Q: The target is a DUF3828 domain-containing protein from Hyphomicrobiales: MYKLMVSAAALSFLAVGAASAETPETIVRGIYAGGLTQSSIGRLRAPENRARYFQPGLVRLFAADDKTENLCIDFAITSSGNDYDDKEIARTLRIETKAGDNRAAVDVRFRNFGEPNHIRYDFVRVGELWKIGDIASLSHRWRLSKLRC

The starting minibinder is: MTREQRRRWISFLLRIMKAYGAIDDDTFAKYRRKAREVDGNPEKMEALVREVERLYEEALEAEERR

Predicted starting complex, target first:
């Protein structure tokens, strides 16, 4: 696989792997890339996508939330607040990833209306796919895994 | 924080507390009414913010003990 085959076969594997197996950091950068007003998080948690991007506990949480007339998740999960200054968020955005073989944490820091935000995305690798197992605000001390929907 | 930001902050904390199961629907509605009633009175609004933040800290502490 390695040194002599790397130029053709490894590039093919890397290109296919990179195209088909998103990393924790690229998933999270995608959530923030268009600003939070039109974040892709809604698409990722949609019924057709959620099993790809989220662990079973969060998949069940989102499915339960979709069925209730009284929304359980009635607040933003990409920030600690329901309003966004997307220019300030983009200007101050810092994303740091700590990845091991089977687990990763992506720490997102930004300011929104002058308020510091620190959101952590915990990932678990399942086969060749990375899935979000929890989302938490470390600045405002909430986490999805503690919700009782 | 502006007046509007304070109202949204209270609402945000209340929604998290409700989602944690720390307050029921009646308590949620009560604090939402209180926020509307004191809107426009800075001293009463600040007192309500502190009260809701205290409840939030209690909810977080209770969750840590579970």
């Amino acid at each position: 696989m390695y040194k002599l085959m790397v130029s053709a076969a490894a590039l093919s594997f890397l290109a296919v792997g990179a195209a088909s197996a998103e990393t924790p950091e690229t998933i999270v950068r995608g959530i923030y890339a268009g600003g939070l007003t039109q974040s892709s998080i809604g698409r990722l948690r949609a019924p057709e996508n959620r099993a790809r991007y989220f662990q079973p506990g969060l998949v069940r949480l989102f499915a339960a939330d979709d069925k209730t007339e009284n929304l359980c998740i009635d607040f933003a999960i990409t920030s600690s607040g329901n309003d966004y200054d997307d220019k300030e968020i983009a200007r101050t955005l810092r994303i740091e990833t700590k990845a091991g073989d089977n687990r990763a944490a992506v720490d997102v820091r930004f300011r929104n209306f002058g308020e510091p935000n620190h959101i952590r995305y915990d990932f678990v690798r399942v086969g060749e796919l990375w899935k979000i197992g929890d989302i938490a605000s470390l600045s405002h001390r909430w986490r999805l895994s503690k919700l009782r929907c | 924080m502006t007046r509007e930001q304070r109202r949204r902050w209270i609402s945000f904390l209340l929604r998290i507390m409700k989602a944690y199961g720390a307050i029921d629907d009646d308590t949620f509605a009560k604090y939402r009414r209180k926020a509307r009633e004191v809107d426009g009175n800075p001293e009463k609004m600040e007192a309500l913010v502190r009260e809701v933040e205290r409840l939030y800290e209690e909810a977080l502490e209770a969750e840590e003990r579970r």

Where do they meet?

A: Binder helix 1 lies against target Phe75, Trp142 and nearby loops bearing Asp74 and Asp83. Helix 3 meets target Arg141, Lys146 and Arg148. All structures and outcomes here are computed estimates, not measurements.

Q: True or false: A19K with Y20W weakens predicted binding.

A: True, greatly. In helix 1, Ala19 touches target Cys72, while Tyr20 rests against target Trp142, Lys146 and Leu147. The mutant has no reliable pose, perhaps because larger side chains crowd this patch.

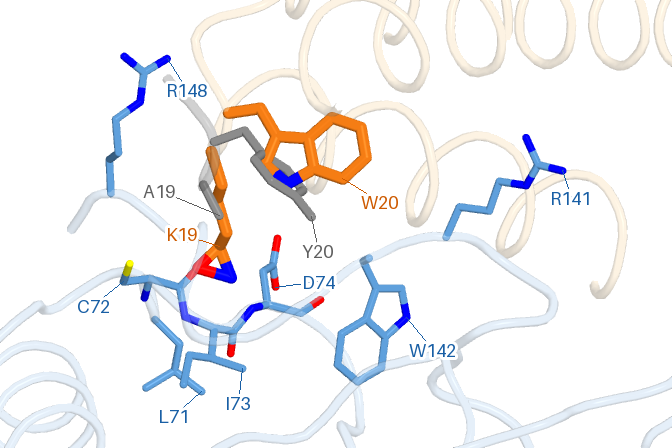
A19K and Y20W near target Cys72 and Trp142, with old side chains gray, new ones orange and target residues blue. Here and below, any dashes link polar atoms that lie close in one sampled model; a bond that most other predictions lack is treated as absent in the text.

Q: What is the expected effect of R8Y with E63W?

A: Much weaker binding. The mutations remove salt bridges to target Asp83 and Arg148, respectively, and no dependable complex emerges.

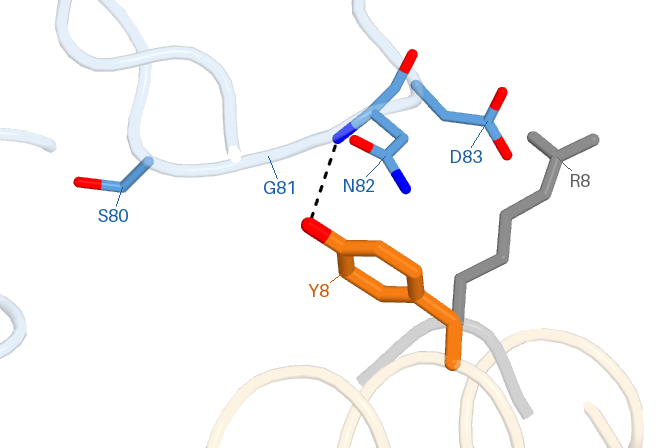
R8Y near target Ser80 and Asp83.

Q: Following I16V and D25L, how does the mutant compare?

A: It is predicted to bind far better and becomes the parent sequence. Val16 keeps isoleucine's contacts with target Phe75 and Trp142, Leu25 in helix 2 grazes target Asn70, and binder Lys18 gains a salt bridge to target Asp74. Neither mutation can take sole credit.

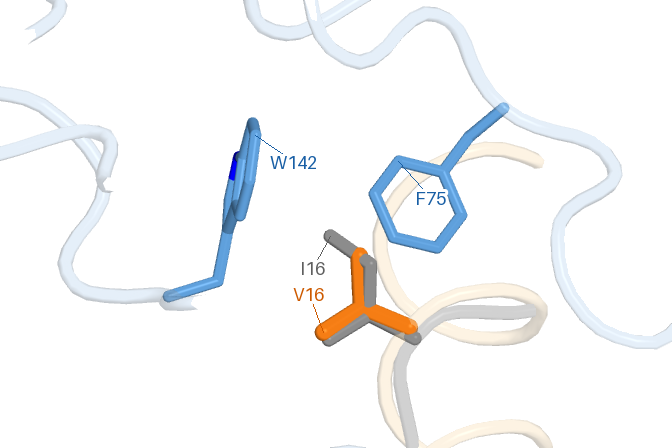
I16V near target Phe75 and Trp142.

Q: Would E57G with E63Y leave binding unaffected?

A: No, predicted binding drops. Helix 3 trades salt bridges to target Arg141 and Arg148 for glancing contacts, and glycine may also loosen the helix.

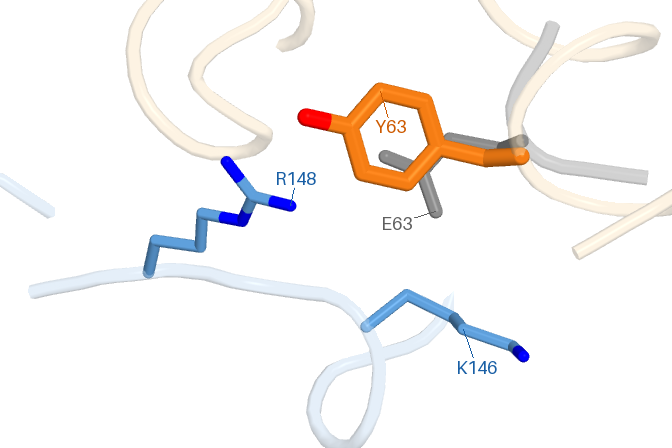
E63Y near target Lys146 and Arg148.

Q: True or false: V16R with Y20L weakens predicted binding.

A: True, sharply, and the binder cannot be placed reliably. Arginine may fit poorly against target Phe75 and Trp142, while leucine cannot make tyrosine's hydrogen bond to the target Arg143 backbone.

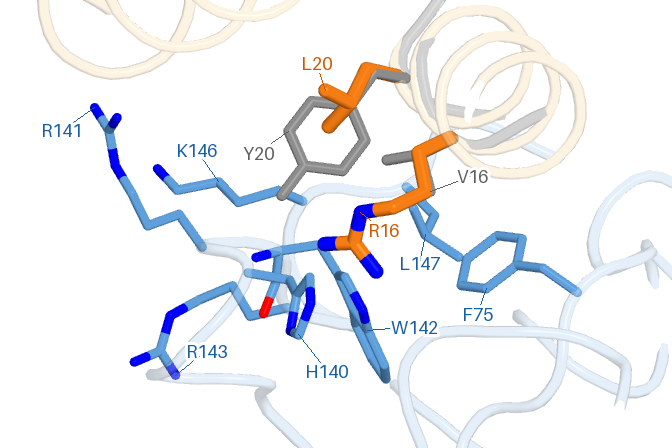
V16R and Y20L overlaid on the parent pose, near target Phe75 and Trp142.

Q: What should M1R with S11L do?

A: No real effect is expected. Arg1, at the binder's tip, only brushes target Glu115, and position 11 makes no lasting contact before or after. Neither is kept.

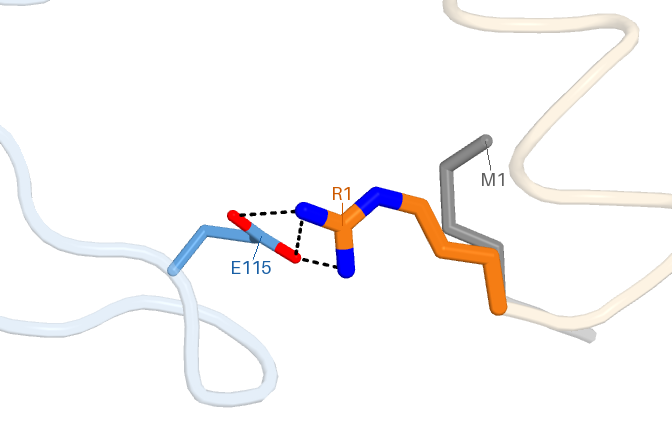
M1R near target Glu115.

Q: How does M1R with E63A compare with the parent sequence?

A: Modelled binding improves, and both carry forward. Arg1 now forms a salt bridge with target Glu115. Position 63 gives up its bridge to target Arg148, but its backbone and binder Arg66 hydrogen-bond to target Lys146, suggesting that the helix end settles differently.

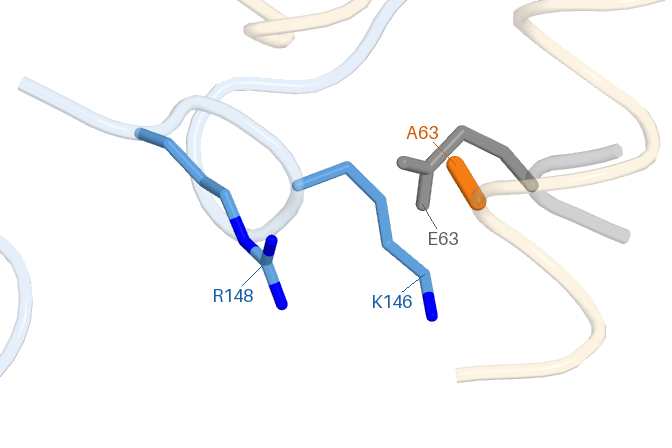
E63A near target Lys146 and Arg148.

Q: Is binding unchanged by Y20D with L25E?

A: No, predicted binding falls steeply, with no trustworthy pose. Acids replace the ring lying against target Trp142 and Leu147 and the leucine against target Asn70, probably sacrificing nonpolar contact.

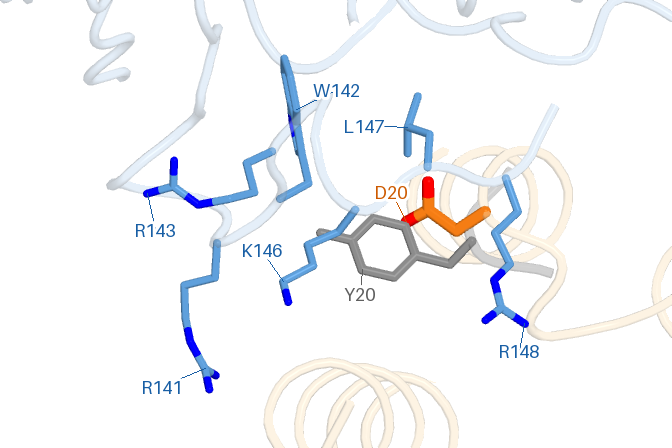
Y20D overlaid on the parent pose, near target Trp142 and Leu147.

Q: True or false: K18Q with A19R weakens predicted binding.

A: True, by a lot. Gln18 loses lysine's salt bridge to target Asp74 and hydrogen bond to the target Leu71 backbone. Arg19 retains alanine's contacts, but binder Val16 leaves target Trp142, hinting at a shifted helix.

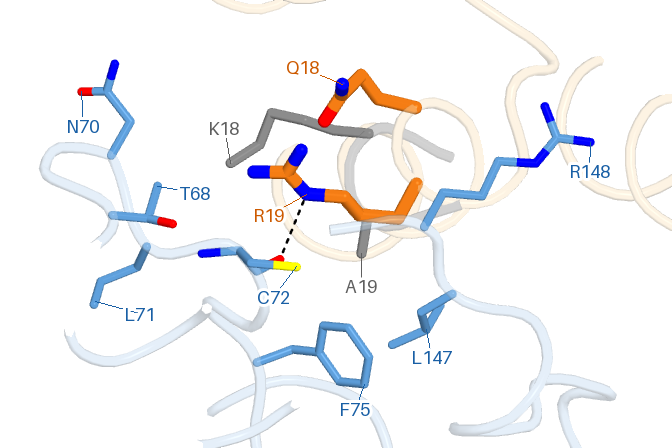
K18Q and A19R near target Leu71, Cys72 and Leu147.

Q: What is expected from R8L with K18E?

A: Weaker binding. Leu8 still touches target Asp83, but the salt bridges to that residue and target Asp74 disappear. These acidic loops probably disfavor the binder's new glutamate.

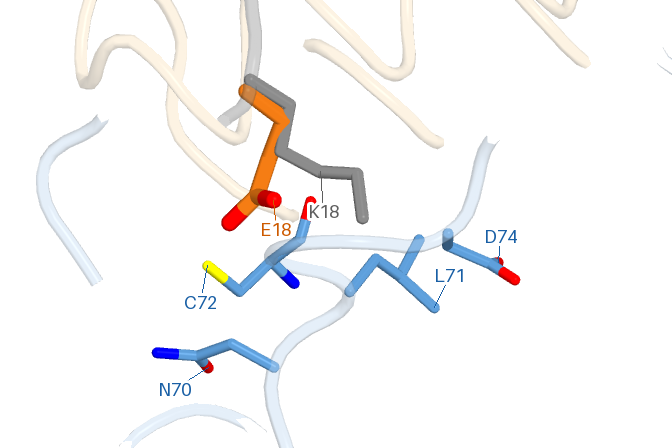
K18E near target Leu71 and Asp74.

Q: After F12L and A35M, how does the binder compare?

A: It is predicted to bind better and becomes the parent sequence. Leu12 keeps target Phe75, Ser80 and His140 but releases Trp142, while binder Arg1 and Gln5 settle against target Glu115. Position 35, in helix 2, stays out of steady contact. The smaller Leu12 may let helix 1 reseat, though its effect is not isolated.

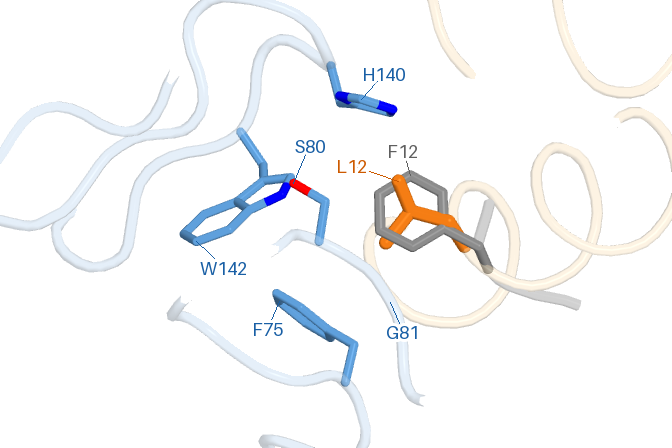
F12L near target Phe75, His140 and Trp142.

Q: Would L60E with E64R leave binding as it is?

A: No, computed binding drops greatly. Glu60 swaps packing against target Arg141 for a salt bridge, position 64 still just skims target Lys146, and binder Tyr20 loses target Trp142. A charge pair may be a poor substitute for leucine's nonpolar surface.

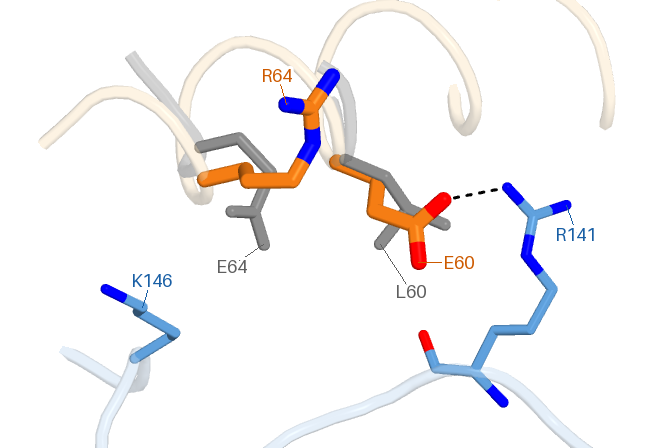
L60E and E64R near target Arg141 and Lys146.

Q: True or false: L12F with Y20L weakens predicted binding.

A: False; it barely shifts, and the parent sequence stays. Leu20 holds target Lys146 and Leu147 but loses Trp142 and the Arg143 hydrogen bond. Phe12 adds contact with target Gly81, and binder Ser11 bonds to target Asn82, possibly compensating.

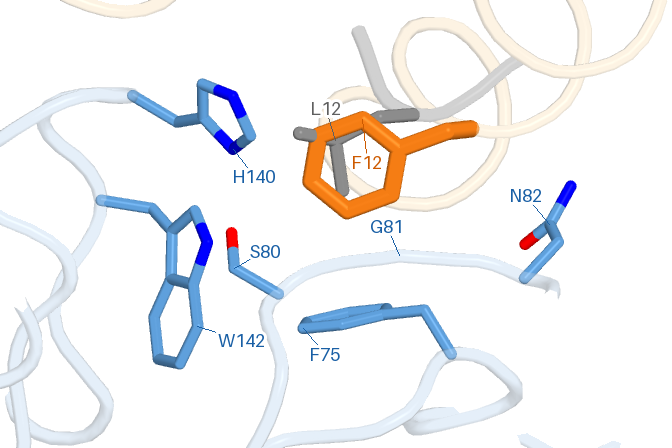
L12F near target Phe75, Gly81 and His140.

Q: What is the expected effect of R1Q with Y20L?

A: Diminished binding. Leu20 gives up the same contacts, and this time Gln1 also loses the salt bridge to target Glu115.

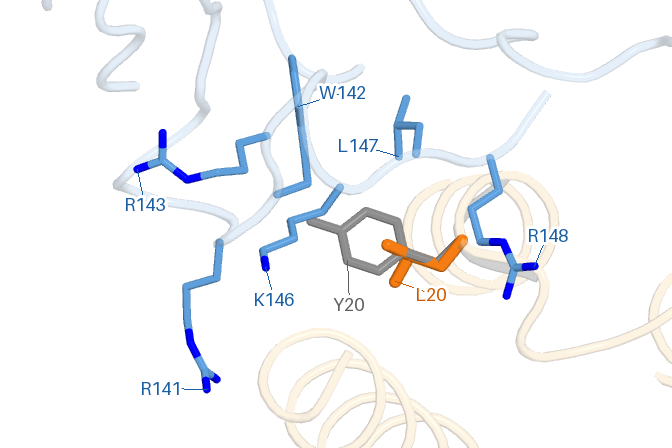
Y20L near target Trp142, Arg143 and Leu147.

Q: How does W9F with E64Q compare?

A: It is predicted to bind far worse, with no convincing pose. Trp9 in helix 1 leans on target His140, whereas binder Glu64 hardly reaches target Lys146, so the smaller ring is the likelier cause, though unproven.

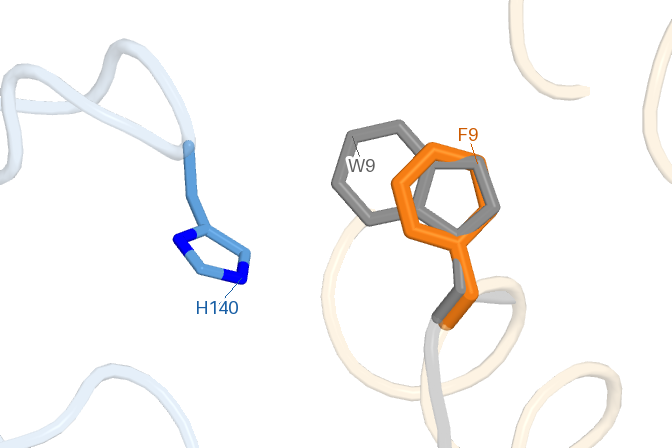
W9F overlaid on the parent pose, near target His140.

Q: Is binding unaffected by Y20Q with G21I?

A: No, predicted binding plunges, and the pose is uncertain. Glutamine lacks the ring that meets target Trp142. Binder Gly21 has no steady target contact, but its loop may need glycine's flexibility.

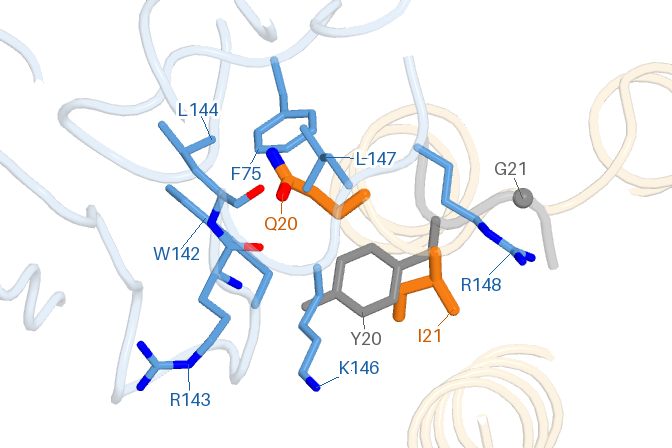
Y20Q and G21I overlaid on the parent pose, near target Trp142 and Leu147.

Q: True or false: Q5E with L12D weakens predicted binding.

A: True. Glu5 loses glutamine's hydrogen bonds to target Phe113 and Glu115, plausibly through repulsion between the acids. Asp12 abandons leucine's packing against target Phe75 and His140.

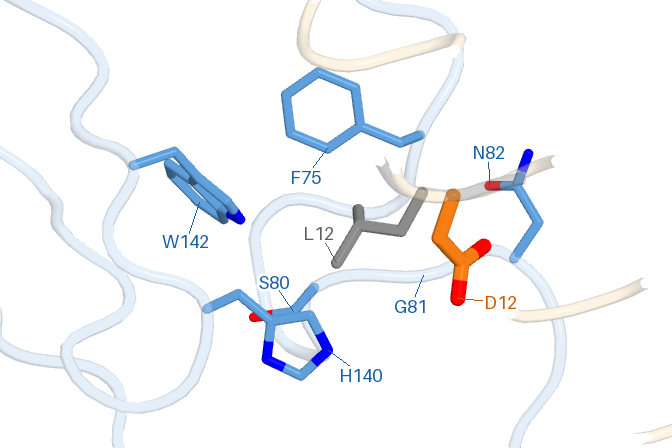
L12D near target Phe75, Ser80 and His140.

Q: What should R1Y with R8Y do?

A: Essentially no change is expected, and neither is kept. Salt bridges to target Glu115 and Asp83 go, but Tyr8 hydrogen-bonds to the target Ser80 backbone and lies against target Gly81 and Asp83, perhaps offsetting the loss.

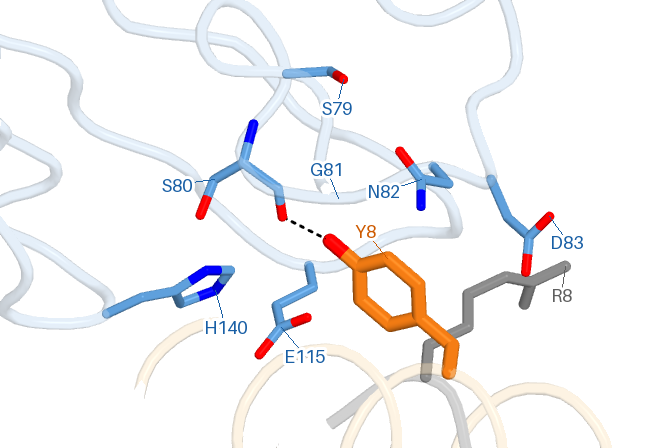
R8Y near target Ser80, Gly81 and Asp83.

Q: Which design is best overall?

A: The one carrying M1R, F12L, I16V, D25L, A35M and E63A, with a confidently modelled interface and far better predicted binding than the start: RTREQRRRWISLLLRVMKAYGAIDLDTFAKYRRKMREVDGNPEKMEALVREVERLYEEALEAAERR

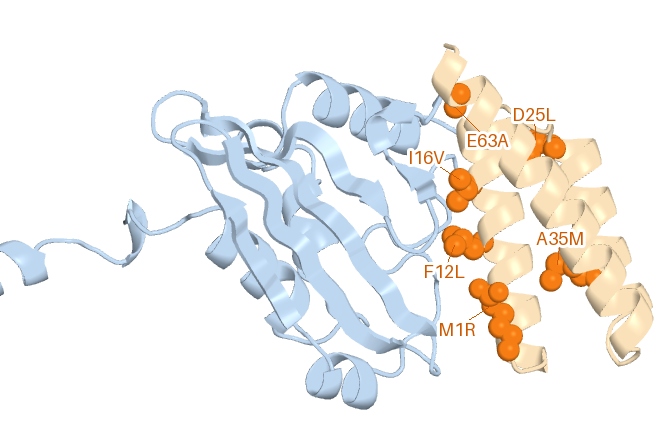
The final complex, with the target pale blue, the binder pale orange and mutated side chains as orange spheres.

Q: What does this target want from a binder?

A: The predictions favor a hydrophobic face on helix 1: Trp9 against target His140, Leu12 and Val16 against target Phe75, a small Ala19 by target Cys72, and Tyr20 against target Trp142. Around it, they favor Lys18 and Arg8 opposite target Asp74 and Asp83, and Arg1 and Gln5 by target Glu115. On helix 3, acidic Glu57 and nonpolar Leu60 share target Arg141.

They disfavor charges at binder positions 12, 16, 19, 20 and 60, and the loss of Lys18, while Tyr8 and Leu20 are tolerated only in some combinations. Because the mutations come in pairs, each single-position preference remains an inference.